# Shaping a minibinder against a Hexamita B9 domain protein

The target is a B9 protein family domain-containing protein from Hexamita inflata, possibly just one domain of it: MNLYLTGQLHSVHNINIDNIKIKQQLKLPEGWVLKSGTEQVESQYCQTQDSNEGYILQIPYEYELETGTIKEWPTFTIQLYQKAKKEDILLAQCSYFIPYGDGKSVSKQHLNNDKGYSYGFVNVDNWVFKNNFDQLVEYVKRSDSKQIQKQEDKKEASESK

The starting design is an 88-residue minibinder: MDFSGMNDAEMVREVIRILREIARSPGPSDEDVKELYFEVMRVTNDNDEAKILIVLRIQFRRARDNGEKRRILRIFVKRLRNLYDRLS

Structure prediction before any mutation:
Amino acid sequence: MNLYLTGQLHSVHNINIDNIKIKQQLKLPEGWVLKSGTEQVESQYCQTQDSNEGYILQIPYEYELETGTIKEWPTFTIQLYQKAKKEDILLAQCSYFIPYGDGKSVSKQHLNNDKGYSYGFVNVDNWVFKNNFDQLVEYVKRSDSKQIQKQEDKKEASESK
Amino acid sequence: MDFSGMNDAEMVREVIRILREIARSPGPSDEDVKELYFEVMRVTNDNDEAKILIVLRIQFRRARDNGEKRRILRIFVKRLRNLYDRLS
């Protein structure tokens, strides 16, 4: 099975501190192969919040995955850090399964601190598609060729005036 | 690229404008296109259109030369016009 996953860490909210960084890791179970994409993505350090809307991040990611099994499903781990002099401090984290169904998933992922209490949440957008891309690529090529020819014919007619 | 203050249709129109400029450039880079693609995916709600946009993204990343990249960007612009018409 081939799976394409694209999405973003849109924003983080309900945290009362400055100088933060967000990291996200894709965790693949055995039998899953990462064909393309970066397993970890991260924000820059964010010094202050964007007014009343928390931290607007818009950190994109895209993955091409392949698997021979669906017994285990990949997860994302999201970690919130605060900047520190020697080593950044992990404040809160969560893990969640990537969406199973095809299509768009918009969700709020609550983070928990080391005491197990809720500390902030992240708004996440995901698109998941389990598709045969070769057939879809051929469809796009045929659709585009017809559209380009139509525009060229229209342009030629206009110029003959 | 800053799309703050724009509604979805205005953002898509601006993305189309920028992609046309990139398509005329001597060497369109993945970094130029990546952010625009993700902004469009955020507002795309039709699964069939989203699949086409994903395929175009993969083709752009795998393209062997700048001519192929420009051809793919022109197809991308054409698909975004349909999205713009649906949003406006």
């Amino acid at each position: 099975m081939n799976l394409y996953l694209t999405g973003q860490l849109h924003s983080v909210h309900n945290i009362n501190i400055d100088n933060i960084k967000i990291k996200q890791q894709l965790k693949l179970p055995e039998g899953w192969v990462l064909k393309s994409g970066t397993e970890q993505v991260e924000s820059q350090y964010c010094q202050t919040q964007d007014s009343n809307e928390g931290y607007i991040l818009q950190i994109p990611y895209e993955y091409e995955l392949e698997t021979g099994t669906i017994k285990e499903w990949p997860t994302f781990t999201i970690q919130l850090y605060q900047k520190a002099k020697k080593e950044d401090i992990l404040l809160a984290q969560c893990s969640y399964f990537i969406p199973y169904g095809d299509g768009k998933s918009v969700s709020k992922q609550h983070l928990n601190n080391d005491k197990g209490y809720s500390y902030g949440f992240v708004n996440v957008d995901n698109w998941v598609f389990k598709n045969n891309f070769d057939q879809l690529v051929e469809y796009v090529k045929r659709s585009d060729s017809k559209q380009i020819q139509k525009q060229e014919d229209k342009k030629e007619a206009s110029e003959s005036k | 690229m800053d799309f703050s203050g724009m509604n979805d249709a205005e953002m898509v129109r601006e993305v189309i404008r920028i992609l046309r400029e990139i398509a005329r450039s001597p060497g369109p880079s993945d970094e130029d296109v990546k952010e625009l693609y993700f902004e469009v995916m955020r507002v795309t709600n039709d699964n069939d259109e989203a699949k086409i946009l994903i395929v175009l993204r993969i083709q752009f990343r795998r393209a062997r030369d700048n001519g192929e990249k420009r051809r793919i960007l022109r197809i991308f612009v054409k698909r975004l016009r349909n999205l713009y018409d649906r949003l406006s």

The site combines a sheet with a helix. The target's strands present Y4, T6, Q8, P60, E62, E64, W127 and F129, with K104 at one edge, and its helix adds F133, L136, V137 and V140. The binder meets this surface mainly with helices 2 and 3 and the loop between them.

The structures and binding effects here may look plausible, but all are computed and none is measured. Each variant is made from the best design so far, the template, and compared with it. Edited residues always belong to the binder.

## The connecting loop and helix 3

With T44→V, the binder is predicted to end up binding better, and this becomes the template. Threonine rests against target W127, whereas valine only grazes W127 and K104. Binder Y37, F38 and M41 gain contacts with target T6, while hydrogen bonds to K104 are lost. The benefit may come from a resettling of helix 2 more than from valine's own contacts.

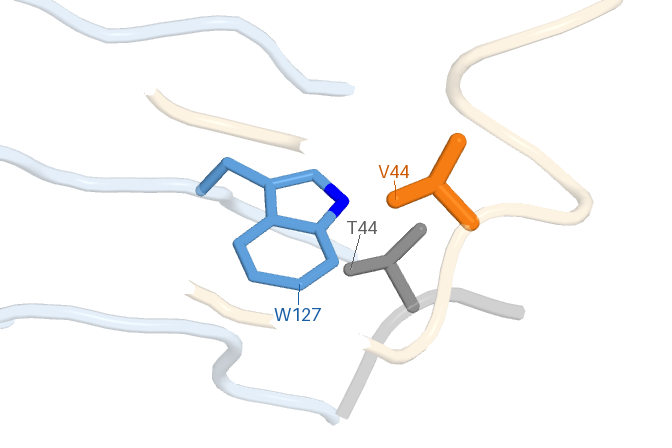
T44→V beside target W127, with the old side chain gray, the new one orange and target residues blue. Only one of the repeated predictions is pictured each time, with dashes for its possible hydrogen bonds; the text goes by what most predictions agree on, which may be fewer bonds.

Against that baseline, I54→L with R79→N raises predicted affinity, and both are carried forward. Leucine keeps isoleucine's contact with target F129 and also reaches Y4. Position 79 trades a salt bridge with target D144 for a hydrogen bond to Q147. This variant cannot separate the two effects.

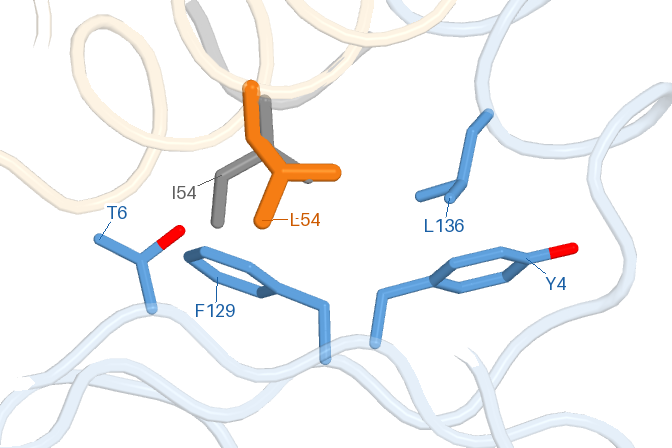
I54→L among target Y4, T6, F129 and L136.

## Helix 2 across the sheet

Carrying F38→A, the binder is modelled to bind about as before, so the template stands. The ring covers target T6, P60, Y61 and E62, while alanine touches only P60. Binder E35, Y37 and E39 pick up contacts nearby, which may compensate.

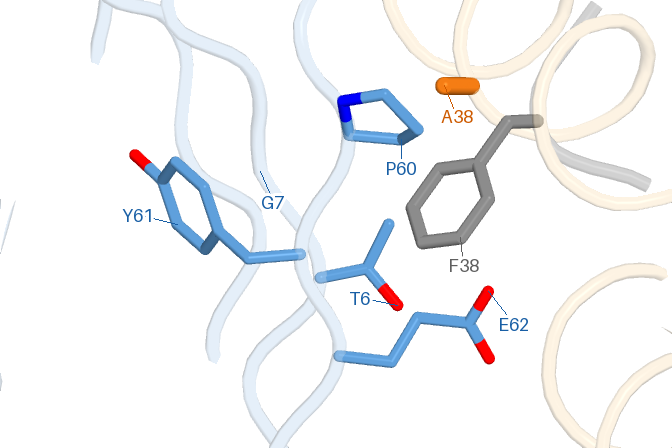
F38→A with target T6, G7, P60, Y61 and E62.

Introduced together, M41→A, L54→A and Q59→I severely impair predicted binding. In the template, M41 lies against target T6 and W127, L54 against Y4 and F129, and Q59 against F133. The variant cannot be placed reliably. Stripping two hydrophobic side chains from the centre is a likely cause, though no edit is isolated.

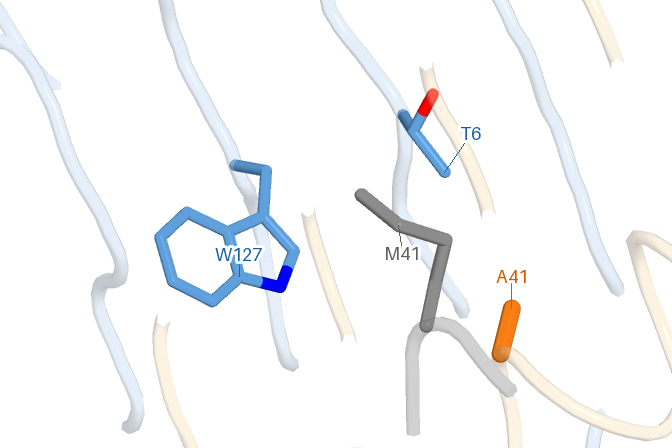
M41→A near target T6 and W127, with the variant laid onto the earlier design's pose.

Given G5→K and F38→A, expected binding is essentially unaltered, and neither is kept. Position 5 has no lasting target contact as either residue. Alanine 38 again retains only target P60, so the ring seems dispensable.

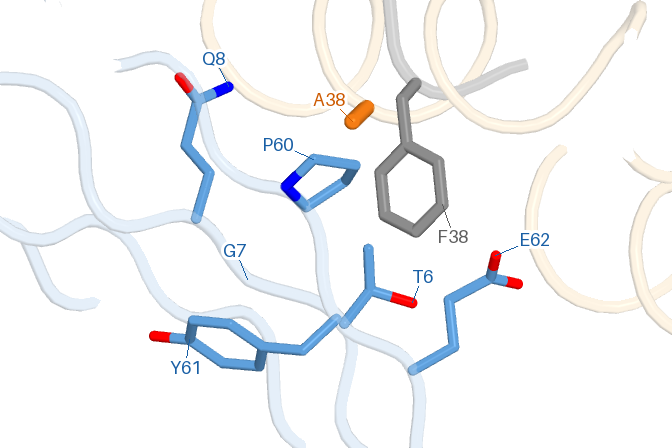
F38→A with target T6, G7, Q8, P60, Y61 and E62.

As for R42→T, the binder comes out with weaker predicted binding, and the edit is dropped. Arginine hydrogen-bonds to target Q8 and the Q58 backbone, while threonine merely brushes Q8 and K104. Reach probably matters, though perhaps not the Q8 bond itself, which the F38→A variants lose at no evident cost.

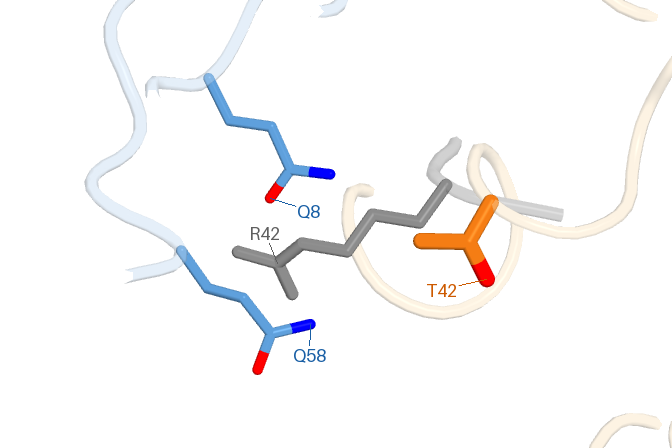
R42→T beside target Q8 and Q58.

## The start of helix 3 and the P60 edge

Relative to the template, N47→L sharply lowers predicted affinity and is set aside. Asparagine sits lightly against target D102, G103, K104, W127 and F129, whereas leucine settles against F129. The contacts do not explain so large a loss. Asparagine often stabilizes the start of a helix, a role leucine might fill poorly.

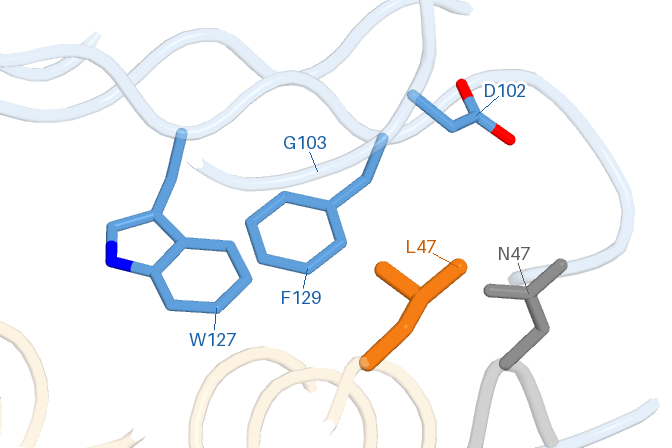
N47→L near target D102, G103, W127 and F129, with the old binder laid onto the new pose.

Bearing E35→R, F38→A and E39→A, the binder is predicted to bind far more readily, and all three enter the template. Neither glutamate holds a steady target contact. Now R35 hydrogen-bonds to the target's Q58 backbone and lies along P60, A38 fits against Q8 and P60, and A39 skims Q8 and Q58.

Around them, binder K34 gains target P60 and E62, M41 gains F129, and R42 leaves Q8 and Q58. Since F38→A alone is neutral, the gain probably needs one or both glutamate edits, perhaps through the new backbone bond or less negative charge near target E62.

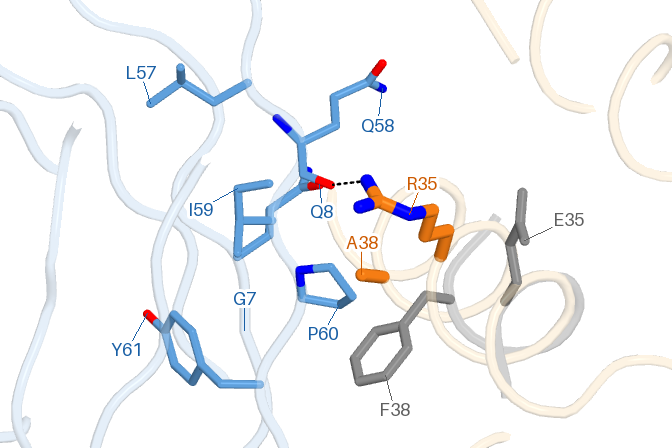
F38→A and E35→R with target G7, Q8 and L57 through Y61.

## Helix 3 against the target's helix

Placed in this template, D48→A, I52→P and Q59→Y greatly impair modelled binding and leave no dependable pose. Beforehand, D48 contacts target Y139, I52 contacts Y139 and V140, and Q59 just reaches V137. Proline tends to break a helix, making it the natural suspect, but the edits are not separated.

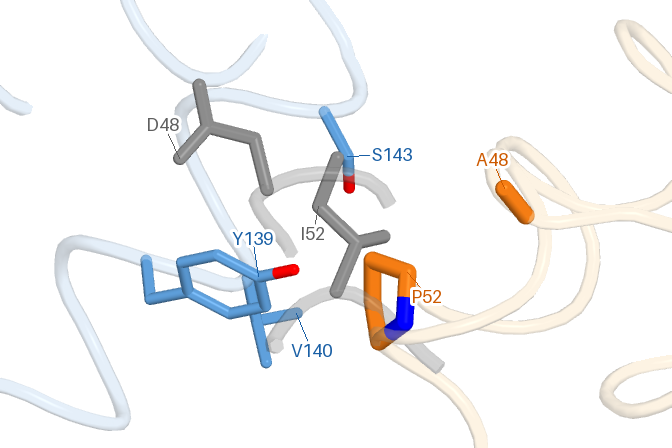
I52→P and D48→A near target Y139, V140 and S143.

## The polar margins of the sheet

Given R35→K, A38→I and R62→H, expected binding is much diminished, and the template stays. Lysine loses the bond to the target's Q58 backbone, and histidine loses the salt bridge with E64. Isoleucine adds target T6 and Y61 to alanine's contacts, but the extra coverage evidently does not rescue this combination.

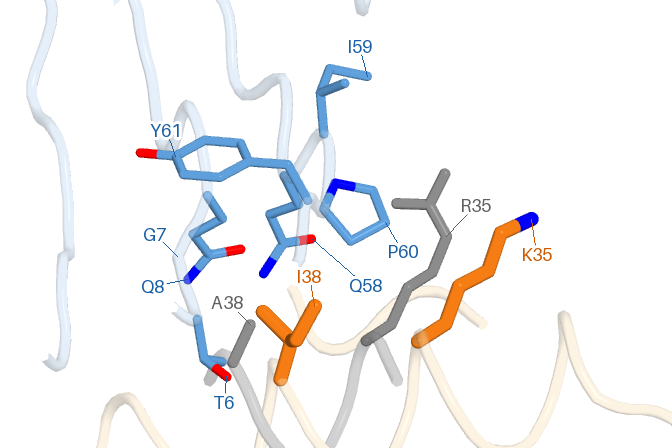
A38→I and R35→K with target T6 through Q8 and Q58 through Y61.

With A38→Q, V44→Q and N45→D, the binder ends up far worse in predicted binding, with no trustworthy placement. In the template, A38 meets target Q8 and P60, V44 leans on W127, and both N45 and the V44 backbone hydrogen-bond to K104. The glutamines may be too long or polar for these spots, though any of the edits could be responsible.

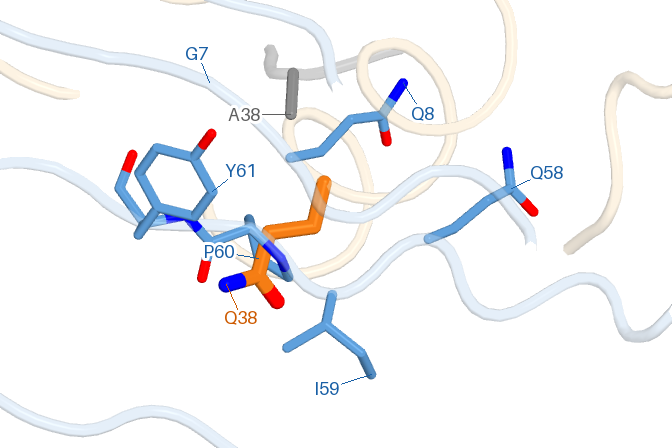
A38→Q near target G7, Q8 and Q58 through Y61, with the variant laid onto the earlier design's pose.

Compared with the template, S4→Y, R42→Q and I52→W lower computed affinity steeply, and the pose becomes uncertain. Binder S4 only grazes target I56, but R42 now lies against H10, forms a salt bridge with D125 and makes a backbone hydrogen bond with K104. Glutamine cannot supply that charge, and tryptophan may crowd target Y139 and V140, where isoleucine fits.

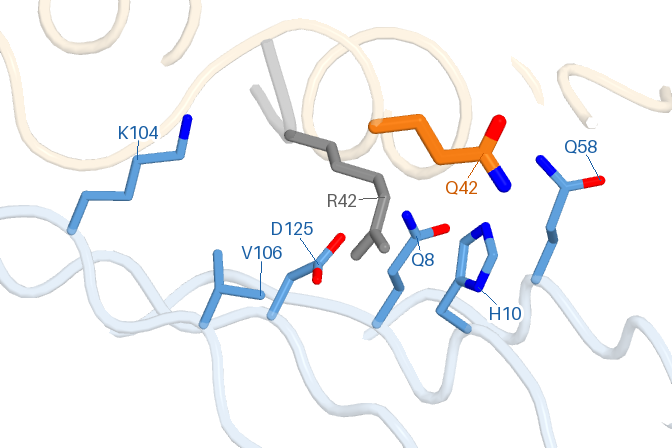
R42→Q near target Q8, H10, Q58, K104, V106 and D125, with the variant laid onto the earlier design's pose.

## The aromatic centre and its neighbours

Carrying R42→A and A50→G, the binder is predicted to bind far less readily and has no reliable pose. One edit removes the charge paired with target D125. The other removes a methyl group nestled against W127 and F129 and may loosen helix 3. Either could account for the loss.

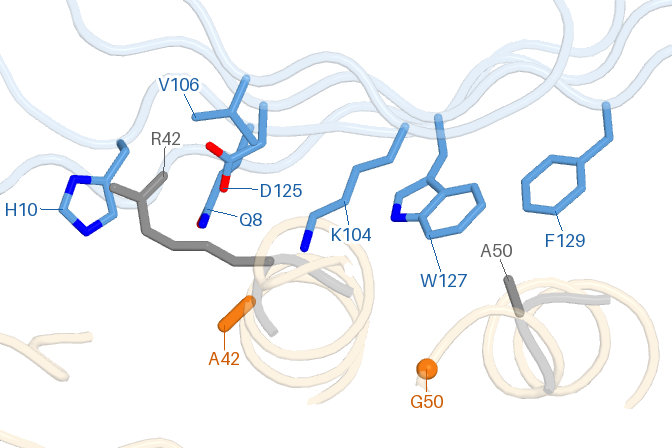
R42→A and A50→G near target Q8, H10, K104, V106, D125, W127 and F129, with the variant laid onto the earlier design's pose.

When introduced, K34→R and Y37→L strongly impair predicted binding and are discarded. Arginine keeps lysine's contacts with target P60 and E62 but not Y61. Leucine cannot make tyrosine's hydrogen bond to target T6 and hardly reaches it. Binder M41 and A50 also lose F129, suggesting that the disturbance spreads to the centre.

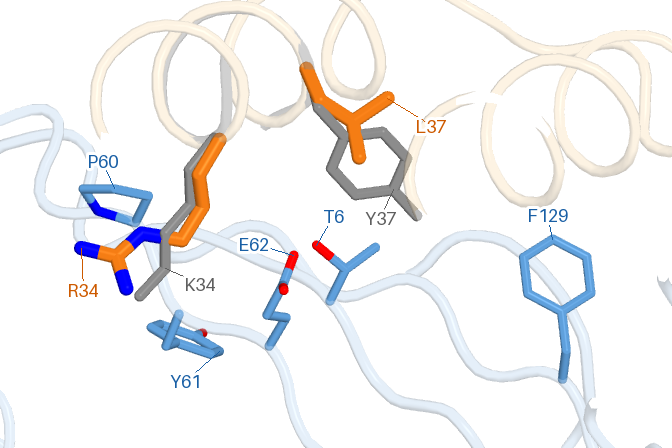
K34→R and Y37→L with target T6, P60, Y61, E62 and F129.

Given A50→R, binding is expected to be greatly diminished, so alanine stays. Arginine keeps target F129 but loses W127 and brings its positive charge close to K104. Binder V44 and N45 lose their respective contacts with W127 and K104 too. Both bulk and repulsion plausibly displace the loop.

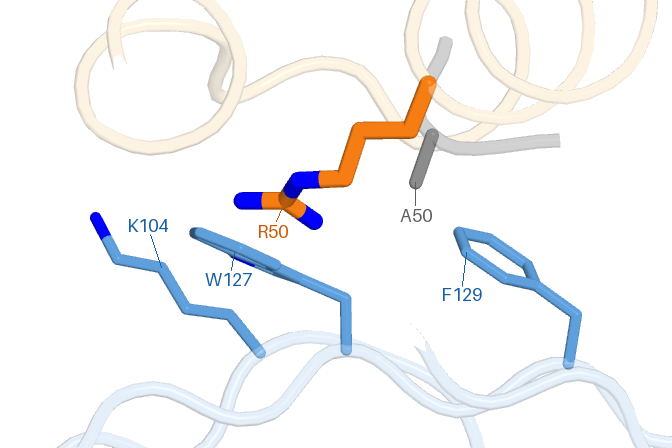
A50→R beside target K104, W127 and F129.

As for the reversion L54→I, the binder ends up weaker in the prediction, and leucine is retained. Isoleucine holds target Y4 but loses F129, as does binder M41, and Y37 shifts its hydrogen bond from T6 to Y4. This isolates position 54 and suggests that leucine's shape better spans the two target rings.

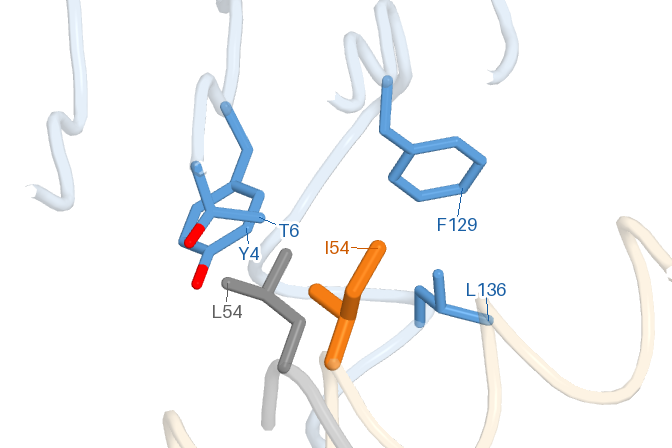
L54→I among target Y4, T6, F129 and L136.

With the template as baseline, R42→Q, A50→W and V55→I lower predicted affinity drastically and are not kept. Glutamine preserves the backbone bond with target K104 but loses H10 and D125. Tryptophan adds target G103 and V128, and isoleucine adds F133. Yet binder M41 loses its backbone bond with W127 and its contact with F129, so the added bulk may pry the centre apart.

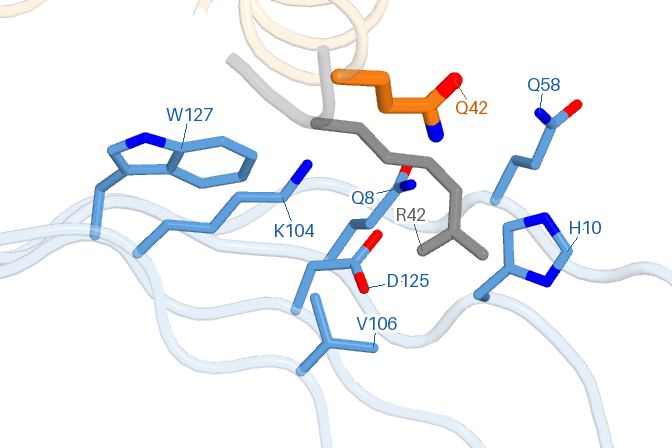
R42→Q with target Q8, H10, Q58, K104, V106, D125 and W127.

Bearing Y37→R, the binder is modelled to bind far less readily, and the edit is rejected. Tyrosine both rests against target T6 and hydrogen-bonds to it, while the arginine variant yields no credible pose. Together with the leucine variant, this suggests a need for a rigid ring with a polar tip.

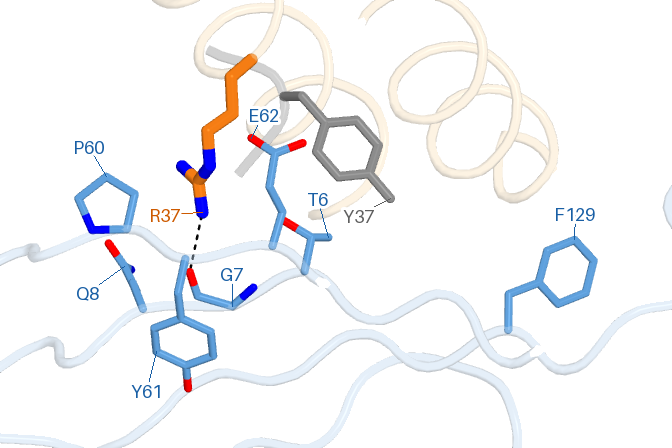
Y37→R near target T6 through Q8, P60 through E62 and F129, with the variant laid onto the earlier design's pose.

## The whole interface

The best design carries E35→R, F38→A, E39→A, T44→V, I54→L and R79→N. It is predicted to bind far better than the start, with a confidently modelled interface: MDFSGMNDAEMVREVIRILREIARSPGPSDEDVKRLYAAVMRVVNDNDEAKILLVLRIQFRRARDNGEKRRILRIFVKNLRNLYDRLS

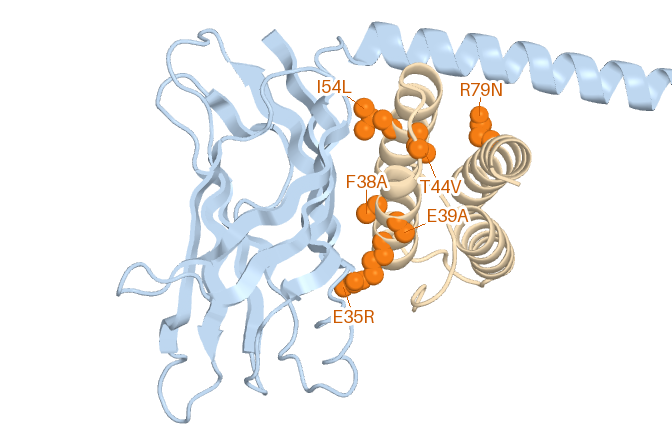
The final complex, with the target pale blue, the binder pale orange and side chains that differ from the start as orange spheres.

The predictions favor a closely fitted hydrophobic centre. Binder M41 and a small A50 meet target W127 and F129, with valine preferred over threonine at 44. Leucine at 54 spans target Y4 and F129, and tyrosine at 37 engages T6. Binder I52, V55 and I58 cover the target's helix, although their individual contributions are untested.

Around that centre, the predictions favor long basic side chains: binder R35 toward the target's Q58 backbone, R42 toward D125, and R57, R61 and R62 toward E62 and E64. Of these, only R42 is tested alone, on an earlier template. Alanine suffices at 38 and 39, and asparagine is preferred over leucine at 47.

The predictions argue against bulk or positive charge at 50, replacing the tyrosine at 37 and shortening R42. Less certainly, they also discourage proline within helix 3 and keeping both glutamates at 35 and 39. Extra contacts do not appear to help when the fit around target W127 and F129 is disturbed.